# Sequence changes in a minibinder against a predicted bacterial thioesterase

The target was a predicted thioesterase from bacteria.

Target sequence: MRKGMKPYFHVVQYYETDGMRIVHHSNYIRWFEEARVDYLNQAGMPYDRLEELGIMFPVLDVQCSYKAAVPYGVTVKIEMSVEWFDGLKFGVRYVITSEDGAVVHATGSTSHCFLNRELRPIRVKRKYPEIYRRFTEHAEELRGAAARADRLDR

Starting minibinder sequence: GKRRERLRVVASARGADGLLYTFVLLYEFTDDDPDEDGPPPAPNVRLIISDGVTATVRDAPYEELSEEEKALVVEAARLFQ

In silico complex, binder last:
Amino acid sequence: MRKGMKPYFHVVQYYETDGMRIVHHSNYIRWFEEARVDYLNQAGMPYDRLEELGIMFPVLDVQCSYKAAVPYGVTVKIEMSVEWFDGLKFGVRYVITSEDGAVVHATGSTSHCFLNRELRPIRVKRKYPEIYRRFTEHAEELRGAAARADRLDR
Amino acid sequence: GKRRERLRVVASARGADGLLYTFVLLYEFTDDDPDEDGPPPAPNVRLIISDGVTATVRDAPYEELSEEEKALVVEAARLFQ
């Protein structure tokens, strides 16, 4: 168990449901963003800090695969991981489940780049090596955990 | 000749004039950029400006945008993250 990072939990709000019964599928993308903000806070890179540095990371692509509907009256768990980072762009993967993890509601991904206030890409490895290191360390930890779990399931 | 890497960013905002602005930012790099330590290139920008019925399209390097347009595209990029 990694002791550093916790999943993000979202309490479904009434206004997120369509017809008062089922969460409209567009809200999953908003939940992805909430999980990203939460991740950055936990990783010591809160949004306010990035903003002070003049760092933006706009969304390039979003993908969402819908598995099971989310009803009103529940809390969902969103687990995200930095799946890849090439120094200019990074990819994030998401899994939305029931609070106990028993039901998978959706999976998804987003990709981003880093831009400064002049809308120029940022060479993160060179200019912000601490950010680069934290993103790469997280991705390596998740790959290691996944590989170990695969061996135990054999 | 090396392969050129491309980055495409799309962001939108409503301008003070009430019109809808969509900015398509296109960046081109090469693997052997001689200014490895210098700033990366600014984008070329396609502006799509619409009132919801019709739209105009203009292409320009970022540096040729007005200060108002530059402020709007930065705000749009911040909102689209």
């Amino acid at each position: 168990m990694r002791k550093g990072m916790k999943p993000y939990f979202h309490v479904v709000q009434y206004y997120e449901t369509d017809g008062m019964r089922i969460v409209h599928h567009s809200n999953y993308i908003r939940w992805f963003e909430e999980a990203r903000v939460d991740y950055l806070n936990q990783a010591g890179m809160p949004y306010d800090r990035l903003e002070e540095l003049g760092i933006m990371f706009p969304v390039l692509d979003v993908q969402c695969s819908y598995k099971a509907a989310v009803p009103y009256g529940v809390t969902v768990k969103i687990e995200m991981s930095v799946e890849w980072f090439d120094g200019l762009k990074f990819g994030v993967r998401y899994v939305i489940t029931s609070e106990d993890g028993a039901v998978v509601h959706a999976t998804g991904s987003t990709s981003h780049c880093f831009l400064n206030r002049e809308l120029r890409p940022i060479r993160v490895k060179r200019k912000y090596p601490e950010i680069y290191r934290r993103f790469t360390e997280h991705a390596e930890e998740l790959r290691g955990a996944a590989a170990r779990a695969d061996r135990l399931d054999r | 000749g090396k392969r050129r890497e491309r980055l495409r960013v799309v962001a939108s905002a409503r301008g003070a004039d009430g019109l809808l602005y969509t900015f398509v930012l296109l960046y081109e790099f090469t693997d052997d950029d001689p200014d490895e330590d210098g700033p990366p290139p600014a984008p070329n920008v396609r502006l799509i400006i619409s009132d919801g019925v019709t739209a105009t399209v203009r292409d320009a390097p970022y540096e040729e945008l007005s200060e108002e347009e530059k402020a709007l595209v930065v705000e749009a990029a911040r909102l689209f993250q």

All structures and binding outcomes below were computed, and none was measured.

## 1. Phe80 to Asn

Binder Phe80, in the helix, was changed to Asn. Its contacts were unknown because the starting design could not be placed reliably on the target. Per the model, the change probably left recognition about the same. The mutant's placement was also uncertain, and the starting design remained the current lead.

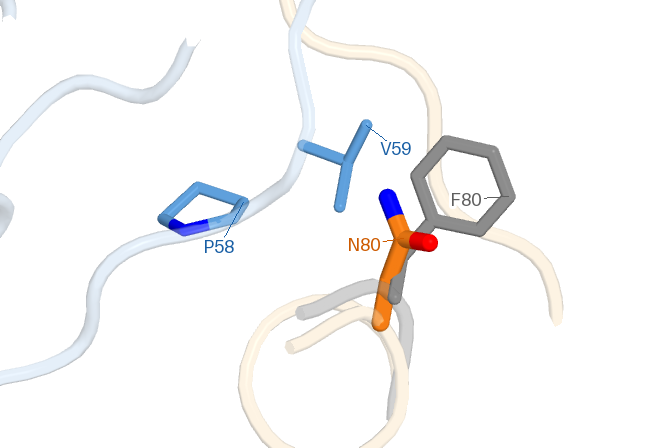
Phe80 to Asn, with the old side chain in gray, the new one in orange, and target Pro58 and Val59 in blue. Dashes in these pictures mark polar contacts in a single prediction; the description keeps to bonds found in a majority of the models.

## 2. Phe80 to Tyr

The same binder residue, Phe80, was changed to Tyr. Upon this change, the complex was predicted to form about as readily. The added hydroxyl produced no defined binding mode and was not kept.

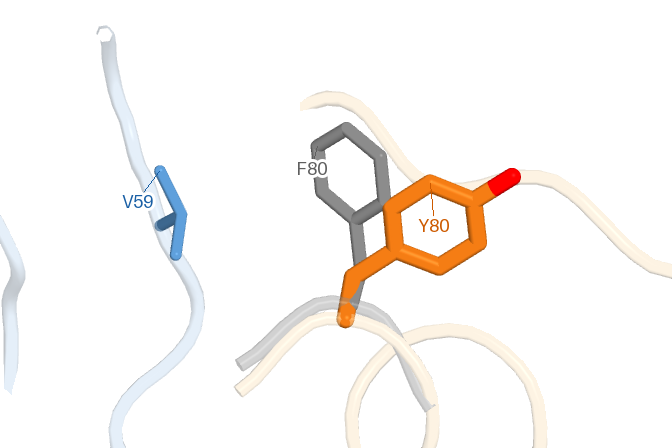
Phe80 to Tyr, shown with target Val59.

## 3. Ile49 to Val

Binder Ile49, in the third strand and without assignable contacts, was changed to Val. With this change, recognition was expected to continue essentially unaltered. The shorter side chain left the docking unresolved, and the current lead stood.

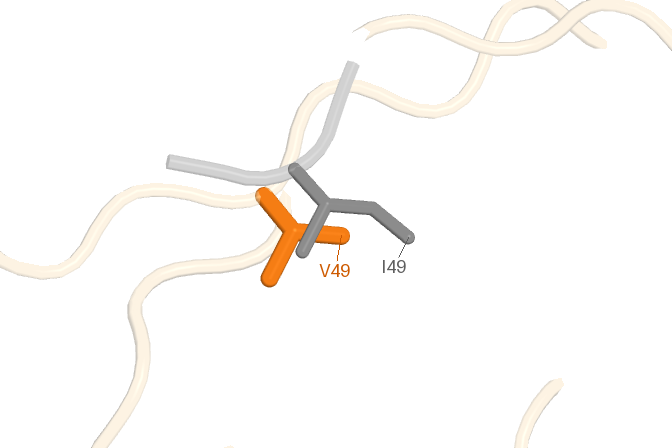
Ile49 to Val, with no target residue near enough to be drawn.

## 4. Pro41 to Glu

Binder Pro41, a loop residue with no known partner, was changed to Glu. The mutant was predicted to bind about as tightly as the current lead. Its position on the target remained doubtful, and Pro41 was retained.

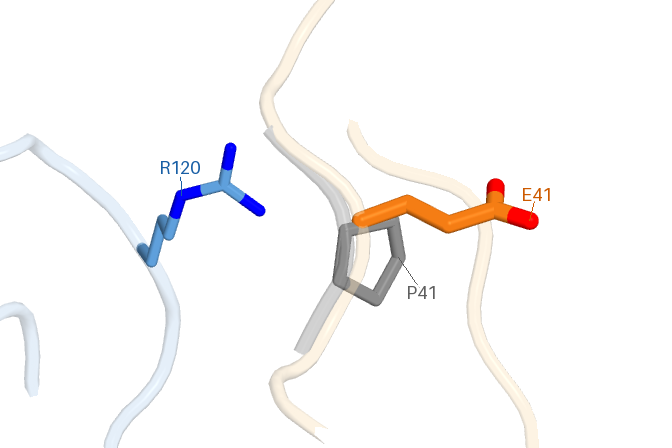
Pro41 to Glu, shown with target Arg120.

## 5. Pro39 to Val, Val73 to Ala and Phe80 to Asn

This mutant combined Pro39 to Val in a binder loop with Val73 to Ala and Phe80 to Asn in the helix. None of the old residues had reliable contacts. Modelled with the target, it was seemingly a far stronger binder and became the current lead.

The binder now had a defined position. Its Val39 rested against target Arg120, its Ala73 grazed target Leu119, and its Asn80 formed a backbone-to-backbone hydrogen bond with target Val59. Asn80 alone had made little difference, so the gain presumably needed one or both of the other changes.

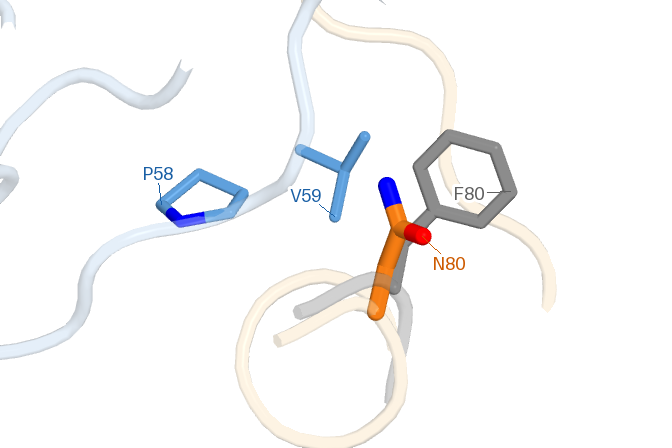
Phe80 to Asn, shown with target Pro58 and Val59.

## 6. Leu25 to Ile, Pro34 to Trp and Asp35 to Tyr

Binder Leu25, which lay against target Leu119 from the second strand, was changed to Ile. In the binder loop, Pro34 to Trp replaced a residue that brushed target Arg123 and Arg126, and Asp35 to Tyr replaced one whose backbone hydrogen-bonded to that Arg126. The mutant's predicted binding underperformed the current lead.

Binder Trp34 covered target Leu88, Pro121, Ile122 and Arg123, but Ile25 scarcely reached target Leu119, and Tyr35 only skimmed target Asp86. Binder Pro40 and Ala42 also lost packing, so the losses may have outweighed the new aromatic contact.

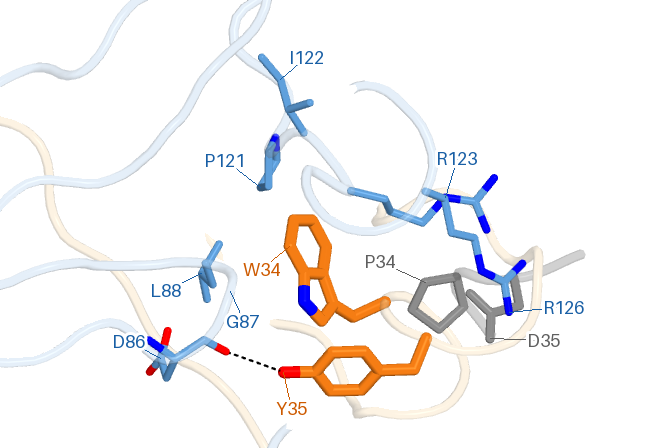
Pro34 to Trp and Asp35 to Tyr, shown with target residues including Asp86, Leu88, Pro121, Arg123 and Arg126.

## 7. Arg78 to Phe

Binder Arg78, a helix residue in light contact with target Glu51 and Met56, was changed to Phe. Per the model, this probably impaired recognition. The ring packed more closely against the same residues, but that may not have repaid the loss of a positive charge near the acidic Glu51.

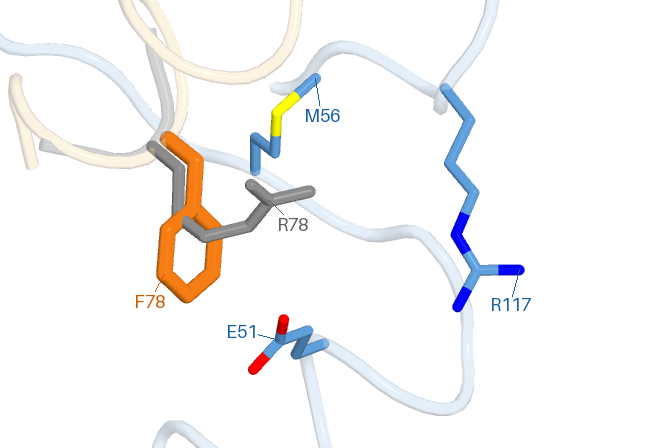
Arg78 to Phe, shown with target Glu51, Met56 and Arg117.

## 8. Thr30 to Ser, Ala42 to Ser and Arg78 to Glu

Binder Arg78 to Glu was combined with two loop changes, Thr30 to Ser and Ala42 to Ser. Thr30 had grazed target Arg123, and Ala42 had sat against target Arg120. Upon these changes, the complex was predicted to form less readily.

Binder Ser30 made no lasting contact, and Ser42 hardly met target Arg120. Binder Glu78 contacted target Met56 and formed a salt bridge with target Arg117, but lay close to target Glu51. Repulsion there may have contributed, although the changes were not separated.

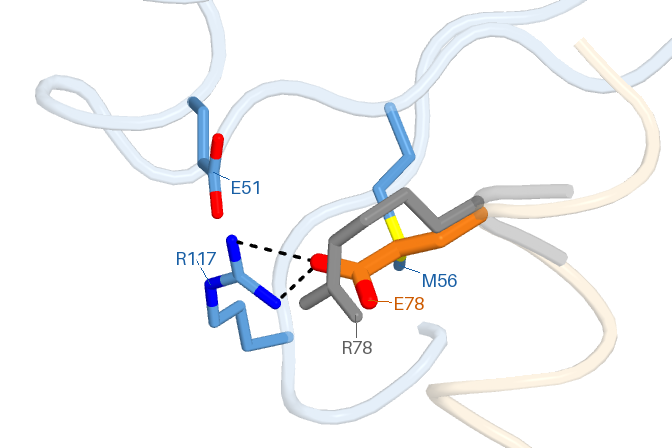
Arg78 to Glu, shown with target Glu51, Met56 and Arg117.

## 9. Tyr62 to Gly

Binder Tyr62, a loop residue resting on target Leu119, was changed to Gly. With this change, recognition was expected to deteriorate. Glycine made no steady contact, and binder Leu25 also lost its packing against target Leu119. Closer contact from binder Ala73 apparently could not replace the ring's cover of this hydrophobic residue.

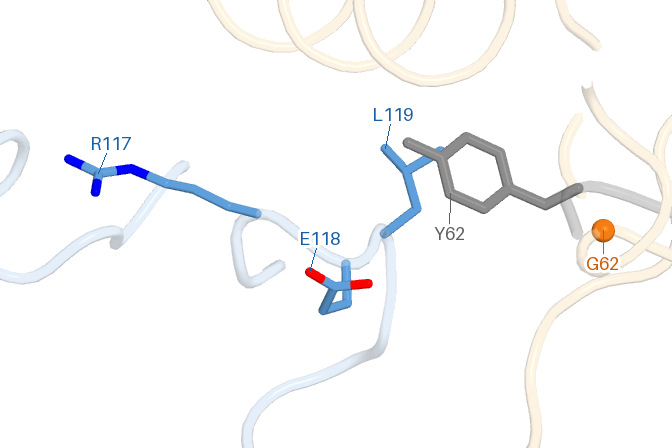
Tyr62 to Gly, shown with target Arg117, Glu118 and Leu119.

## 10. Val74 to Ser

Binder Val74, which sat against target Met56 and Leu119 from the helix, was changed to Ser. The mutant was predicted to bind far less tightly than the current lead. Serine hydrogen-bonded to the backbone of target Arg117 but gave up the nonpolar packing, which was probably worth much more.

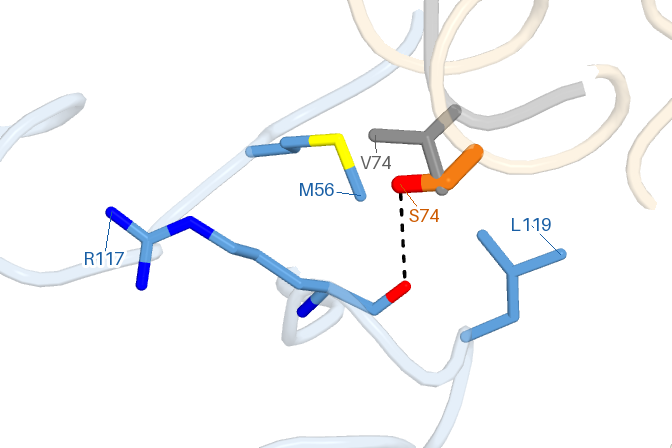
Val74 to Ser, shown with target Met56, Arg117 and Leu119.

## 11. Arg8 to Leu, Ala73 to Leu and Val74 to Ile

Arg8 to Leu, in the binder's first strand, accompanied Ala73 to Leu and Val74 to Ile. Arg8 had brushed target Leu60, Ala73 had grazed target Leu119, and Val74 had spanned target Met56 and Leu119. In the modelled complex, the mutant was seemingly a far weaker binder.

Binder Leu8 remained marginal. Binder Leu73 and Ile74 both pressed on target Leu119, but position 74 lost target Met56, and binder Leu25 lost its packing. The larger side chains may have crowded this patch, though no single change could be blamed.

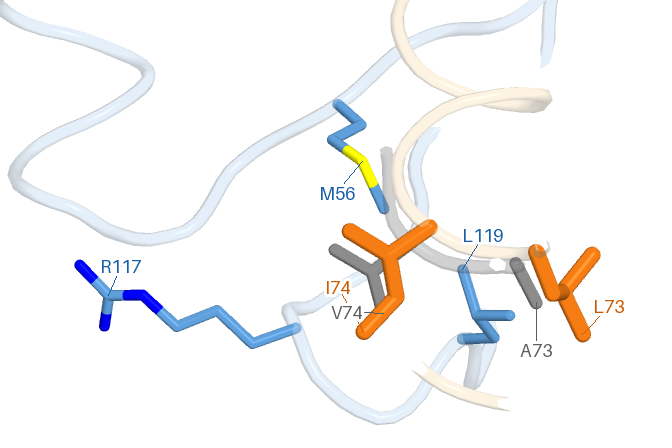
Val74 to Ile and Ala73 to Leu, shown with target Met56, Arg117 and Leu119.

## 12. Asp37 to Glu

Binder Asp37, a loop residue just reaching target Arg126, was changed to Glu. The mutant's predicted binding outperformed the current lead, which it replaced. Glu37 made the same faint contact, so its surroundings did not explain the gain. Elsewhere, target Asp86 gained a salt bridge with binder Arg3 but also came near the like charge of binder Glu5.

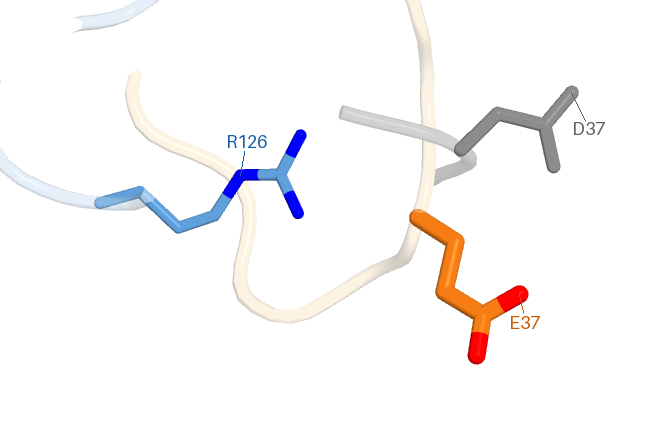
Asp37 to Glu, shown with target Arg126.

## 13. Phe29 to Trp

Binder Phe29, which lay on target Leu88 and Pro121 from the second strand, was changed to Trp. Per the model, this probably impaired recognition. Tryptophan kept those partners, but salt bridges from binder Arg3 and Glu5 to target Asp86 and Lys89, respectively, disappeared. The larger ring may have shifted the neighbouring part of the binder.

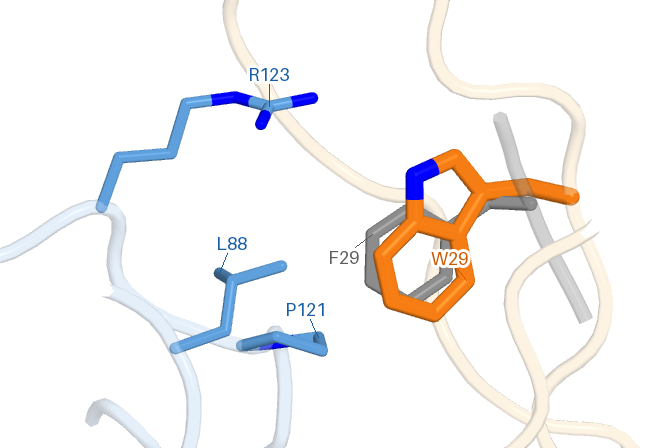
Phe29 to Trp, shown with target Leu88, Pro121 and Arg123.

## 14. Tyr27 to Arg, Glu36 to Ser and Arg78 to His

The binder received Tyr27 to Arg, Glu36 to Ser and Arg78 to His. Tyr27, in the second strand, had nestled among target Leu115, Leu119 and Pro121 and hydrogen-bonded to the Leu119 backbone. Glu36 had only brushed target Arg126, as Arg78 had target Glu51 and Met56. Upon these changes, the complex was predicted to form far less readily.

The binder could no longer be placed reliably. Replacing a well-packed ring with a charge on a nonpolar patch was the likeliest cause, although that change was not tested alone.

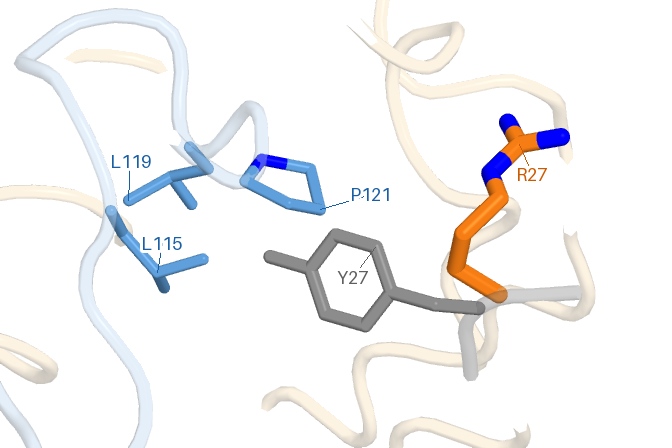
Tyr27 to Arg, shown with target Leu115, Leu119 and Pro121.

## 15. Asp31 to Gln, Ala77 to Met and Asn80 to Tyr

Binder Asp31, a loop residue that contacted target Leu88 and formed a salt bridge with target Arg123, was changed to Gln. In the helix, Ala77 to Met replaced a residue lying against target Met56, and Asn80 to Tyr replaced the backbone partner of target Val59. With these changes, recognition was expected to deteriorate sharply.

Binder Gln31 made only a hydrogen bond to target Arg123, Met77 reached target Met56, Pro58 and Leu119, and Tyr80 kept the backbone bond. Binder Leu7 and Gln81 lost target Cys113 and Tyr47, respectively. The missing charge, added bulk on the helix, or both may have been responsible.

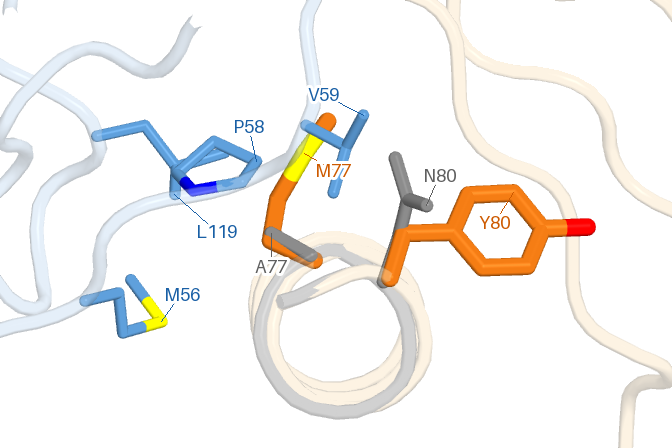
Ala77 to Met and Asn80 to Tyr, shown with target Met56, Pro58, Val59 and Leu119.

## 16. Val39 to Lys, Pro41 to Glu and Tyr62 to His

The binder's loops received Val39 to Lys, Pro41 to Glu and Tyr62 to His. Val39 had leaned on target Arg120, Pro41 had skimmed target Arg120 and Pro121, and Tyr62 had covered target Leu119. The mutant was predicted to bind far less tightly than the current lead.

Binder Glu41 stayed peripheral, Lys39 scarcely met target Arg120, and His62 only grazed target Glu118 and Leu119. Looser packing and a lysine beside an arginine plausibly contributed, in unknown shares.

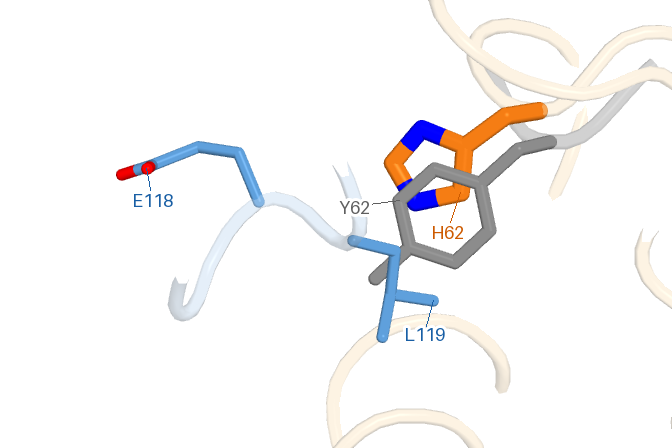
Tyr62 to His, shown with target Glu118 and Leu119.

## 17. Glu36 to Arg

Binder Glu36, a loop residue in faint contact with target Arg126, was changed to Arg. Modelled with the target, the mutant was seemingly no different as a binder and was not kept. Arg36 lay along target Arg123, where new packing and charge repulsion may have cancelled.

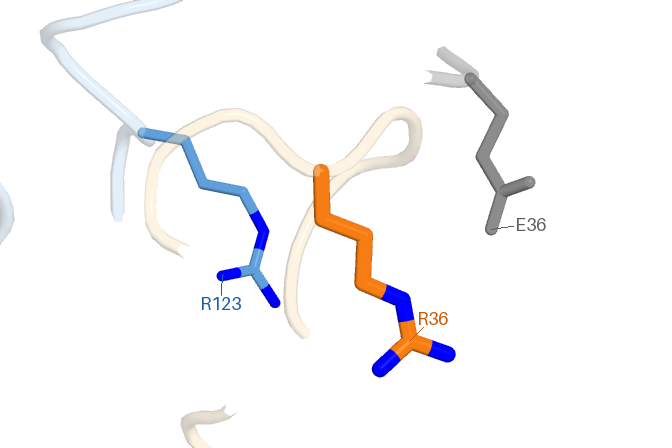
Glu36 to Arg, shown with target Arg123 and the old binder superimposed on the new pose.

## 18. Ala42 to Trp

Binder Ala42, which sat against target Arg120, was changed to Trp. The mutant's predicted binding fell far short of the current lead. Tryptophan contacted target Glu118 and Arg120, but contacts shifted elsewhere: binder Phe29 and Thr30 engaged target Arg123, while binder Arg3 and Glu5 lost target Asp86 and Leu88, respectively. The bulky ring may have forced a poorer overall fit.

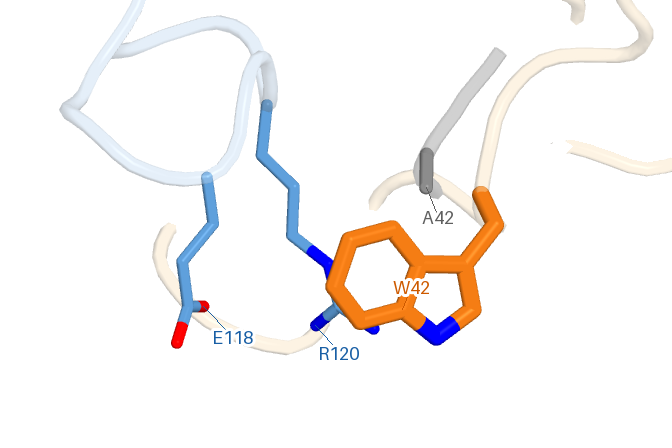
Ala42 to Trp, shown with target Glu118 and Arg120.

## 19. Pro40 to Tyr

Binder Pro40 was changed to Tyr. This loop residue had rested on target Pro121 and Arg123, with its backbone hydrogen-bonded to target Arg120. Per the model, the change probably enhanced recognition, and the mutant became the current lead.

Tyr40 kept those contacts, reached target Leu88, hydrogen-bonded to target Arg123 and paired backbone to backbone with target Pro121. Binder Gly38 paired similarly with target Arg123, and binder Val39 met target Ile122. Unlike proline, tyrosine has a backbone NH, which together with the ring probably helped the two loops align.

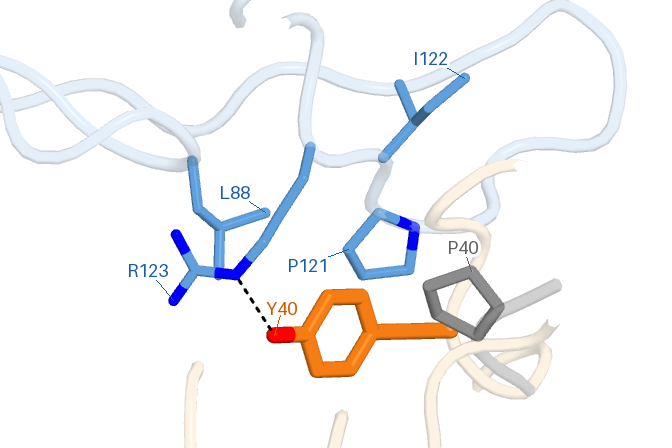
Pro40 to Tyr, shown with target Leu88, Pro121, Ile122 and Arg123.

## The resulting design and the target's preferences

Mutant 19 ranked highest, with a confidently modelled interface and far better predicted binding than the starting design. It carried Asp37 to Glu, Pro39 to Val, Pro40 to Tyr, Val73 to Ala and Phe80 to Asn.

Final sequence: GKRRERLRVVASARGADGLLYTFVLLYEFTDDDPDEEGVYPAPNVRLIISDGVTATVRDAPYEELSEEEKALAVEAARLNQ

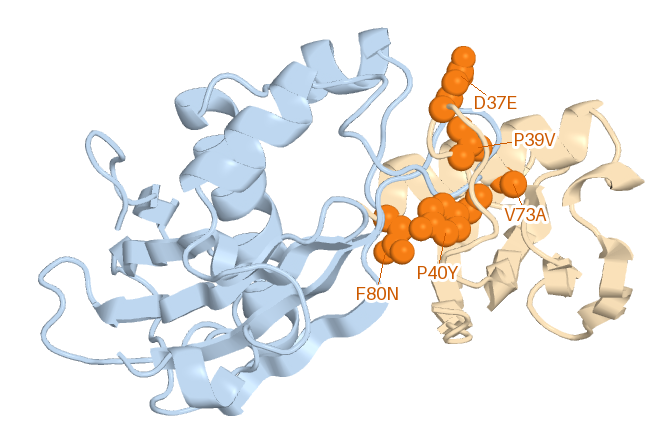
The final complex, with the target in pale blue, the binder in pale orange, and side chains that differ from the start as orange spheres.

The predictions favored nonpolar cover of target Leu119, supplied by aromatic rings at binder positions 27 and 62 and a compact valine at 74. Along target Arg120 to Arg123, they favored a binder loop capable of backbone pairing, with Gly38, nonpolar Val39, aromatic Tyr40 and small Ala42. Binder Phe29 covered target Leu88, binder Leu7 and Val9 added hydrophobic contact around target Pro58, Leu60 and Cys113, and binder Asn80 and Gln81 hydrogen-bonded to the target backbone at Val59 and Phe57. The favored charges were complementary, with binder Glu5, Glu37 and Arg78 meeting target Lys89, Lys127 and Glu51, respectively.

The predictions disfavored removing hydrophobic packing at binder positions 62 or 74, placing tryptophan at 29 or 42, and replacing Arg78. Combined changes suggested, less firmly, avoiding positive charge at 27 or 39 and extra bulk at 73 or 77. Larger side chains often gained local contact while predicted binding fell, so added bulk was favored only where it appeared to suit the fit of the whole interface.